The target is a glycosyl transferase family 1 domain-containing protein from Lactobacillus amylovorus. The site spans strands, helices and loops, including stretches near both ends of its chain.

Target sequence: MNILNRVNNLGKKKMNKLANYKVATSIEAAKWMFGKNITPNDVLISRNGINIEKYQFNSLYRSQIREKYNINDQTTLFGFVGVLQERKNPIFAIKVFSSIIKLHPDSKLVLIGKGELEKEVNDEINKLNLKDKVILIPYTNVVNKWYSAMDVLLFPSKYEGLPLTLIEAQVADLYIFASDRLPKDVYVTERIQGLSIKNIDIWIDEIKKVSYKNINQRNMPNTKLLKYSDYVQAQKIKQYIS

Starting 68-residue minibinder: RYVVFVAYDELSDEYYYLLSDLDDVDFTEESVRAAFARQMIEQGLEDDEDADGEPFIRLVGFVVIDRR

Co-folded model of the target and the binder:
Amino acid sequence: MNILNRVNNLGKKKMNKLANYKVATSIEAAKWMFGKNITPNDVLISRNGINIEKYQFNSLYRSQIREKYNINDQTTLFGFVGVLQERKNPIFAIKVFSSIIKLHPDSKLVLIGKGELEKEVNDEINKLNLKDKVILIPYTNVVNKWYSAMDVLLFPSKYEGLPLTLIEAQVADLYIFASDRLPKDVYVTERIQGLSIKNIDIWIDEIKKVSYKNINQRNMPNTKLLKYSDYVQAQKIKQYIS
Amino acid sequence: RYVVFVAYDELSDEYYYLLSDLDDVDFTEESVRAAFARQMIEQGLEDDEDADGEPFIRLVGFVVIDRR
Repeated sequence: MNILNRVNNLGKKKMNKLANYKVATSIEAAKWMFGKNITPNDVLISRNGINIEKYQFNSLYRSQIREKYNINDQTTLFGFVGVLQERKNPIFAIKVFSSIIKLHPDSKLVLIGKGELEKEVNDEINKLNLKDKVILIPYTNVVNKWYSAMDVLLFPSKYEGLPLTLIEAQVADLYIFASDRLPKDVYVTERIQGLSIKNIDIWIDEIKKVSYKNINQRNMPNTKLLKYSDYVQAQKIKQYIS
Repeated sequence: RYVVFVAYDELSDEYYYLLSDLDDVDFTEESVRAAFARQMIEQGLEDDEDADGEPFIRLVGFVVIDRR
């Protein structure tokens, strides 16, 4: 029988003393679990993996989602995916979108998630007169299909560990405008930009530069994303523990 | 052997231990992500419908401990 208990400093100390093998999903996680002076000889870094094939762009998925939600082929679909918390900064995404629709009125935003800021999100949508332009999805088990339906992902998180949802979106070859406060190795494809969340105008300026004629052209996954494959990570652990 | 998983719950913003009897986990056959997800389901912390969506609980790391 397994027991889930909150992490505390005594538990960390006991875990570290007893451990024969130490594994963390990032160097930042390793430092948090095992101390700032942890070295590569003391811990295996094995990232959480993703299913590359599942998240590849699929034009059938795009059509299915867009038909279900009455989203025209001409419509530029912006997305936000994440819990509705201050860390994920959903209000910033709504404000960016509000400015974009003044320039491109045939645009829509899908917000996928739920959380403590649901009221604030709804209030901002109403304040900005965006009810007819924003699709609220509290839960979906087919986020991969939504990445195929979207053209642009907004990811203004104030901080993240390794945000797998952002890696998954890059497998779908989305245009991504993200915070510049994320781990450096998350910025993999040519279509992702890290931007300051202190200045909303810089987001608007960069989004304006995107050629809408090419926005829905999707390439095969960038080969640099293969390091996030589930299979690769399983093999690393197997070798280390065996 | 046994494993102690360290998990982060995105909804509560809290970190948890999950102790597993590693004798029932074969990392030669099963990815760490899959083993962690199976443990979350077995503990009733997630159901199968959430398996295809964005995970709410994320693996941070784990240790393997020999029995003594």

All structures and binding effects here are computed by a predictive model, not measured. Residues belong to the binder unless marked as the target's.

## Design 1

Problem: What does the loop mutation F27→N do?

Solution: Computed binding is about level, so the starting design remains the running best. F27 rests against target I237 and I241, whereas asparagine finds no lasting partner. The binder shifts, and new contacts, including L18 with target N2 and L4, may compensate.

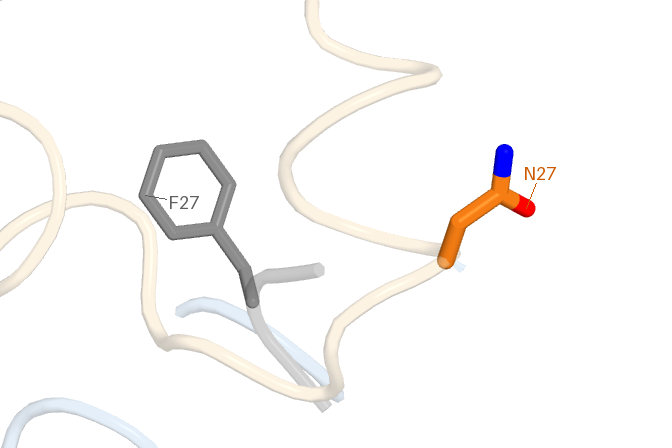
F27→N, old side chain gray and new orange; target residues, otherwise blue, are too distant to draw. Throughout, dashed lines are the polar contacts of just the one model drawn; the text follows the consensus of the predictions, so the two can differ.

## Design 2

Problem: How does P55→R, in a loop, fare?

Solution: It is predicted to stabilize the complex and is carried forward. Neither residue steadily touches the target here, and Q39 loses its hydrogen bond to target N2, so the contacts leave the gain unexplained.

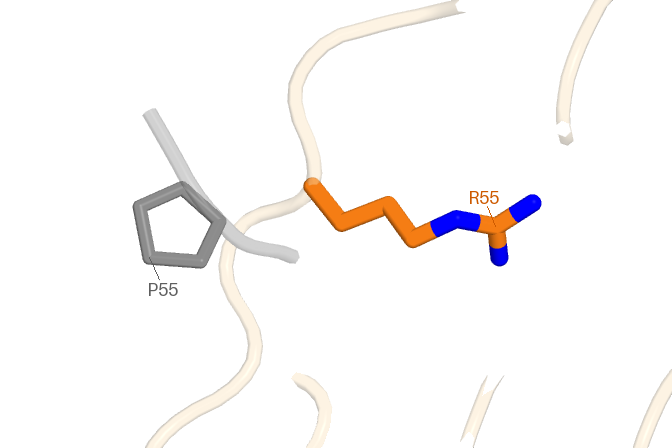
P55→R, with no target residue near enough to show.

## Design 3

Problem: Does Q39→A in the helix matter?

Solution: Yes, computed binding goes down, and Q39 stays. Neither side chain has a persistent target contact, and D52 even gains a salt bridge to target K54, leaving the cause unclear.

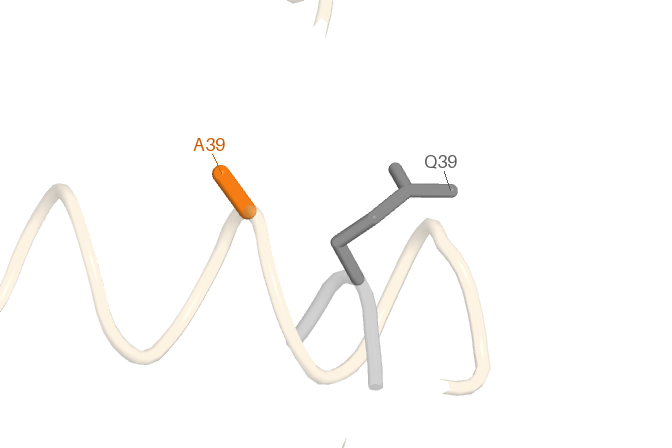
Q39→A, with no target residue in drawing range.

## Design 4

Problem: What follows from E14→K and Y15→R in strand 2?

Solution: The pair is computed to be unfavorable and is dropped. Position 14 loses its salt bridge to target R6. Position 15 still touches target W32, but gives up backbone pairing with target V7 and brings positive charge near target K12. Added cations probably suit this basic stretch poorly, though neither mutation is tested alone.

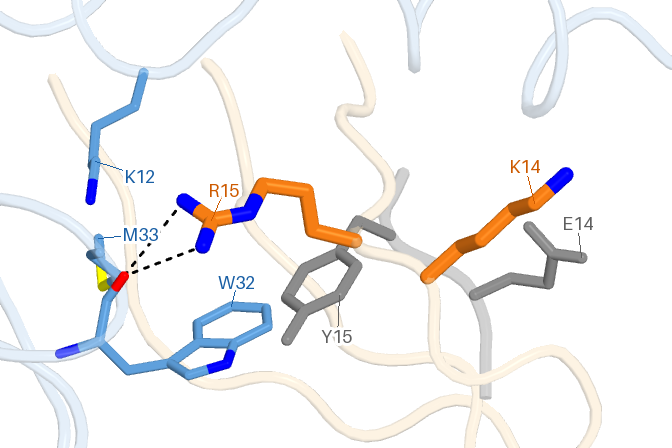
Y15→R and E14→K, with target K12, W32 and M33.

## Design 5

Problem: What does L59→I do in strand 3?

Solution: This design is expected to be a stronger binder and becomes the running best. Isoleucine keeps the backbone hydrogen bonds to target T25 and N48 but no longer packs against the former. E29 and E30 gain hydrogen bonds to target N48, N51 and D230, so branching nearer the backbone may help seat the helix.

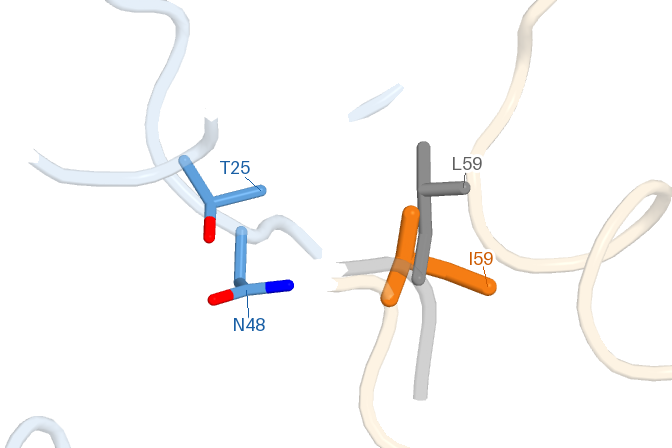
L59→I beside target T25 and N48.

## Design 6

Problem: How do E29→P in the helix and R55→D in a loop fare?

Solution: Computed binding falls sharply, and both are discarded. Proline, lacking a backbone NH and a polar side chain, loses E29's hydrogen bonds to target N48, G49 and D230. In the running best, R55 now forms a salt bridge with target E168 and hydrogen bonds with target Y147 and T165; aspartate keeps none. Either loss could dominate.

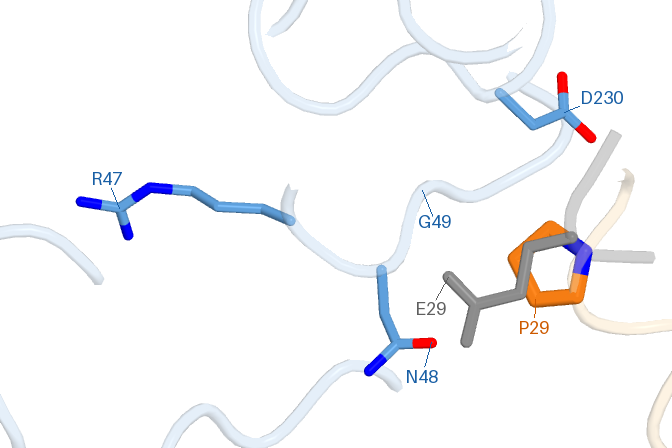
E29→P among target R47, N48, G49 and D230.

## Design 7

Problem: What comes of the loop mutations A51→L and D52→E?

Solution: Predicted binding hardly moves, and neither is kept. Glutamate lies against target T140 and N141 as aspartate does, while leucine forfeits only a glancing contact with target Y139.

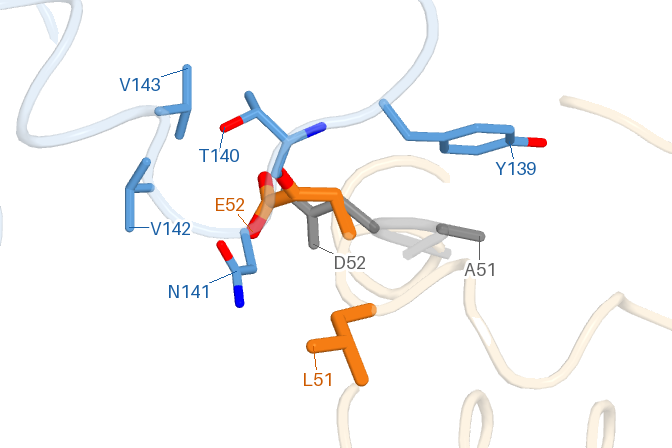
A51→L and D52→E near target Y139, T140 and N141.

## Design 8

Problem: How does the loop respond to F27→V?

Solution: The mutation is predicted to destabilize the complex, so F27 stays. Its ring covers target A234, I237, K238 and I241; valine reaches only target I237, and neighboring T28 and E30 lose contacts too. Reduced coverage plausibly matters when no shift compensates, as one may have for asparagine.

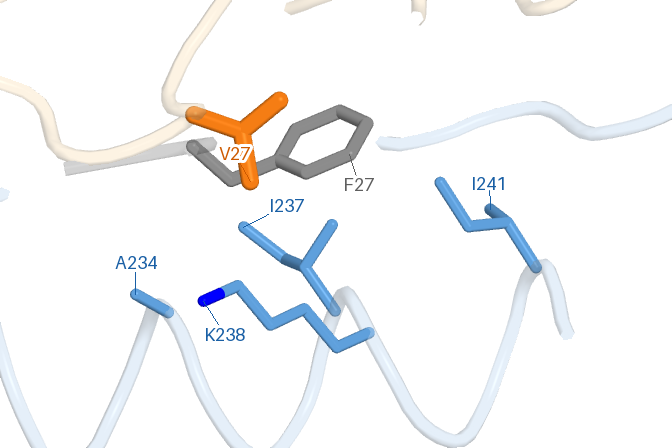
F27→V facing target A234, I237, K238 and I241.

## Design 9

Problem: Does V4→I in strand 1 change anything?

Solution: It is computed to be neutral and is left out. Despite its extra carbon, isoleucine only grazes target M15, just as valine does.

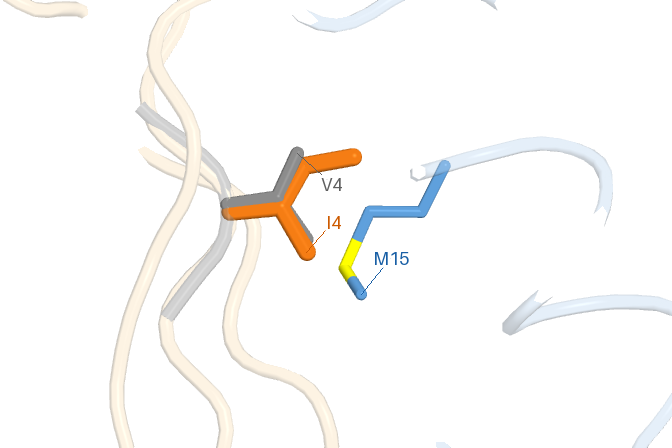
V4→I near target M15.

## Design 10

Problem: What about E30→N in the helix with A51→G in a loop?

Solution: The design roughly ties by the score and is set aside. Asparagine loses the links to target N51 and K54, but keeps the backbone hydrogen bond to target D230 and removes a like charge beside it, perhaps an even trade. Glycine only brushes the target.

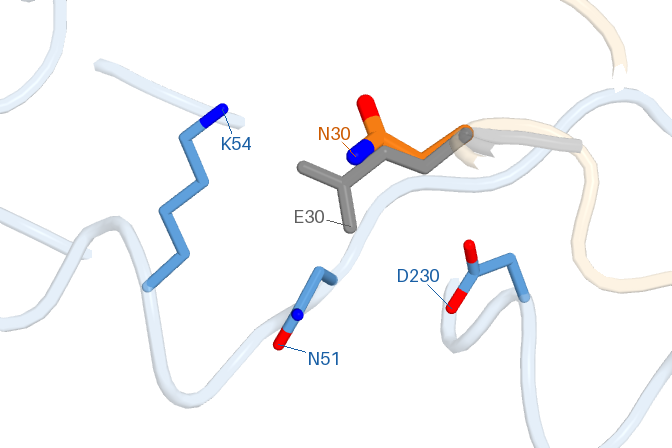
E30→N with target N51, K54 and D230.

## Design 11

Problem: How does the helix mutation E29→Y fare?

Solution: Expected binding is similar, so E29 remains. Tyrosine exchanges hydrogen bonds to target N48 and G49 for ones to target S46, and adds packing against target T25, R47 and I237. Unlike proline, it preserves the backbone bond to target D230, which may explain the tolerance.

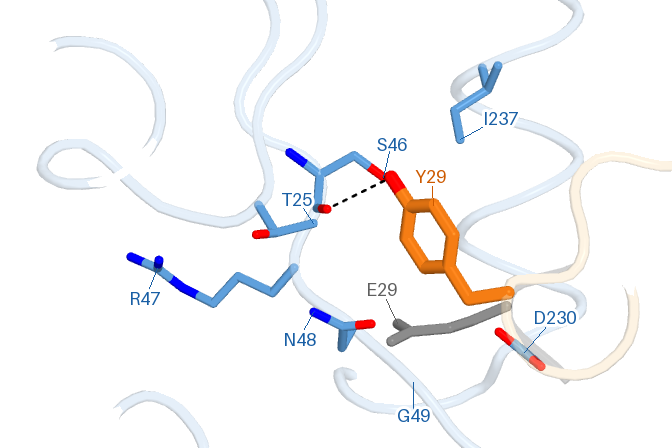
E29→Y amid target T25, S46, R47, N48, D230 and I237.

## Design 12

Problem: What results from E10→N in a loop and S20→V in strand 2?

Solution: The design is far inferior by the score and is rejected. Position 10 loses faint contacts with target V83 and R87, and valine lacks the hydroxyl to replace serine's hydrogen bond to target N2. L19, E30 and R55 also lose contacts. The mutations' separate shares are unknown.

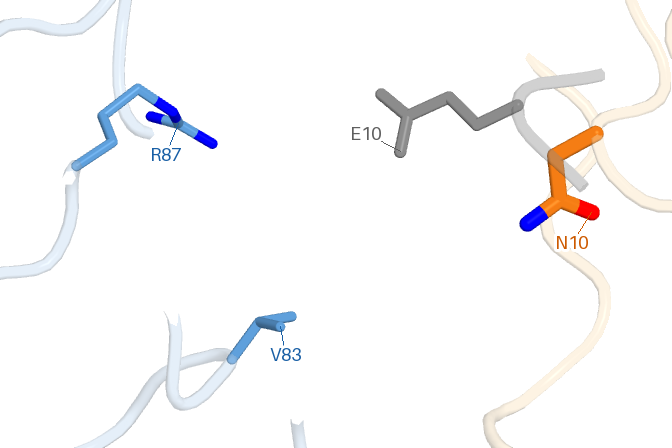
E10→N near target V83 and R87.

## Design 13

Problem: What does L19→A do in strand 2?

Solution: Computed binding holds steady, and the running best stands. Alanine loses the packing against target I3 but retains backbone pairing with it, suggesting that the backbone matters more here.

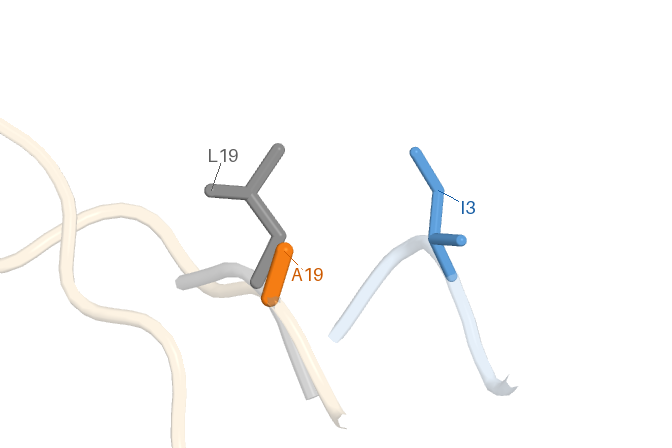
L19→A beside target I3.

## Design 14

Problem: How do E30→Y in the helix and D48→M in a loop perform?

Solution: They make little predicted difference and are not adopted. Like asparagine, tyrosine keeps only the backbone hydrogen bond to target D230. Position 48 has no lasting target partner either way.

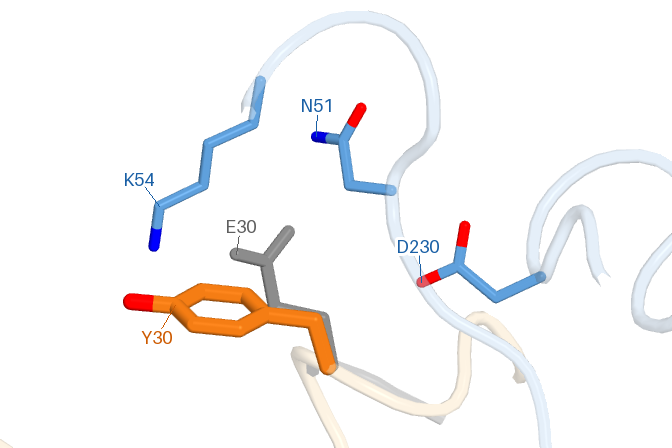
E30→Y with target N51, K54 and D230.

## Design 15

Problem: What is the effect of E14→L in strand 2?

Solution: Modelled binding is essentially unchanged, so E14 stays. Glutamate now only skims target R6, and leucine's closer packing there brings no evident advantage.

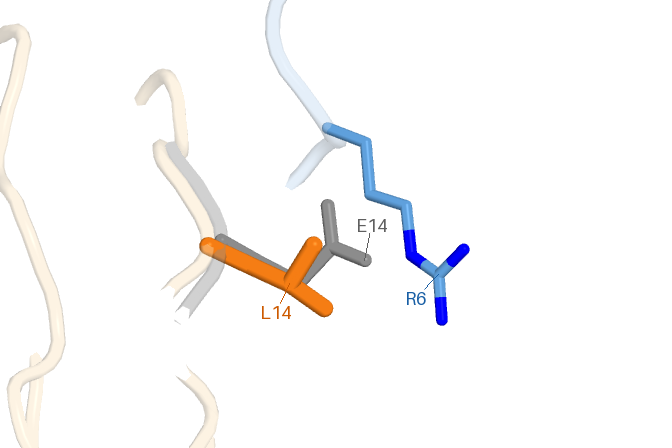
E14→L beside target R6.

## Design 16

Problem: What happens with L19→E in strand 2 and F56→Y in a loop?

Solution: Computed binding goes up, and both join the running best. Glutamate, like alanine, keeps just the backbone pairing with target I3. Tyrosine still touches target V83 and adds packing against target K114, plus a hydrogen bond to that residue's backbone. Its hydroxyl could contribute, but neither mutation is isolated.

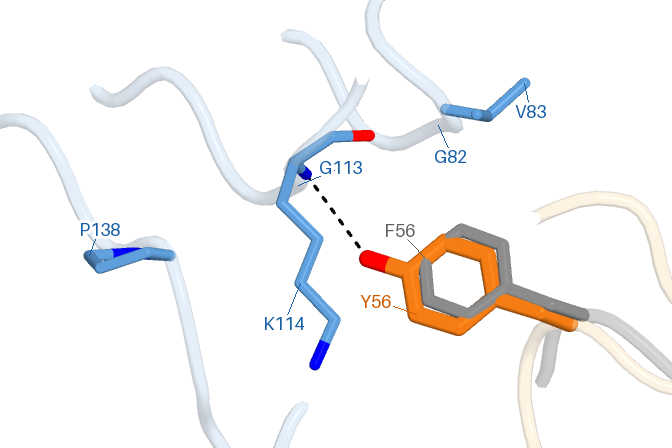
F56→Y among target G82, V83, G113, K114 and P138.

## Design 17

Problem: Does the loop mutation D66→E matter?

Solution: Predicted stability is about the same, and D66 is retained. Both acids lie against target N20 and hydrogen-bond to it through their backbone, so side-chain length seems unimportant.

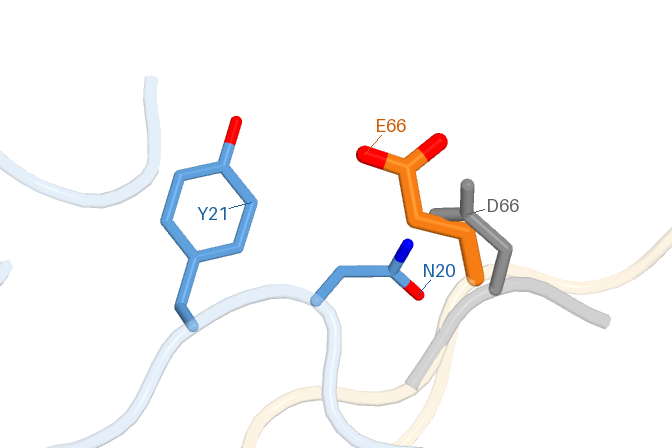
D66→E beside target N20 and Y21.

## What the target wants

The best overall is design 16, carrying L19→E, P55→R, F56→Y and L59→I. It is expected to be a far stronger binder than the start, with a confidently predicted interface.

Final sequence: RYVVFVAYDELSDEYYYLESDLDDVDFTEESVRAAFARQMIEQGLEDDEDADGERYIRIVGFVVIDRR

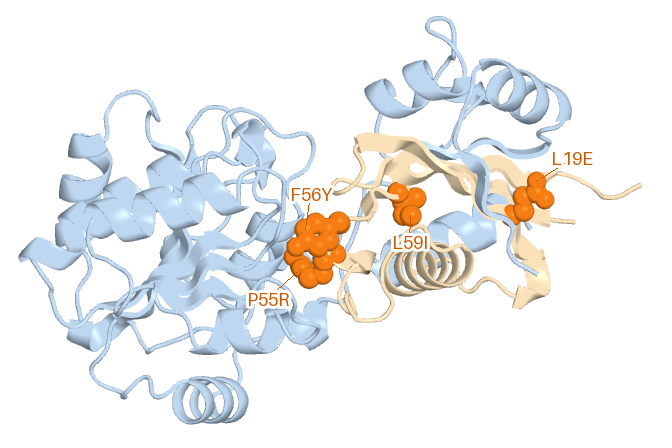
The final complex, target pale blue and binder pale orange, with mutated side chains as orange spheres.

The predictions favor backbone pairing along two binder strands: positions 15, 17 and 19 with target V7, N5 and I3, and positions 60, 62 and 64 with the target stretch from N20 to T25. Nonpolar V6, V60 and V63 cover the patch around target M15 and M33, while aromatic F27 and F62 meet target I237.

Around this core, the favored design places arginine at 55 opposite target E168, tyrosine at 56 against target K114, isoleucine at 59, and acids at 10, 50 and 52 near target R87, K88 and K114. Positions 19 and 30 accept varied side chains while their backbone bonds persist.

The predictions argue against valine at 27 and alanine at 39. They also disfavor three combinations, tested only as pairs: positive charges at 14 and 15, proline at 29 with aspartate at 55, and asparagine at 10 with valine at 20.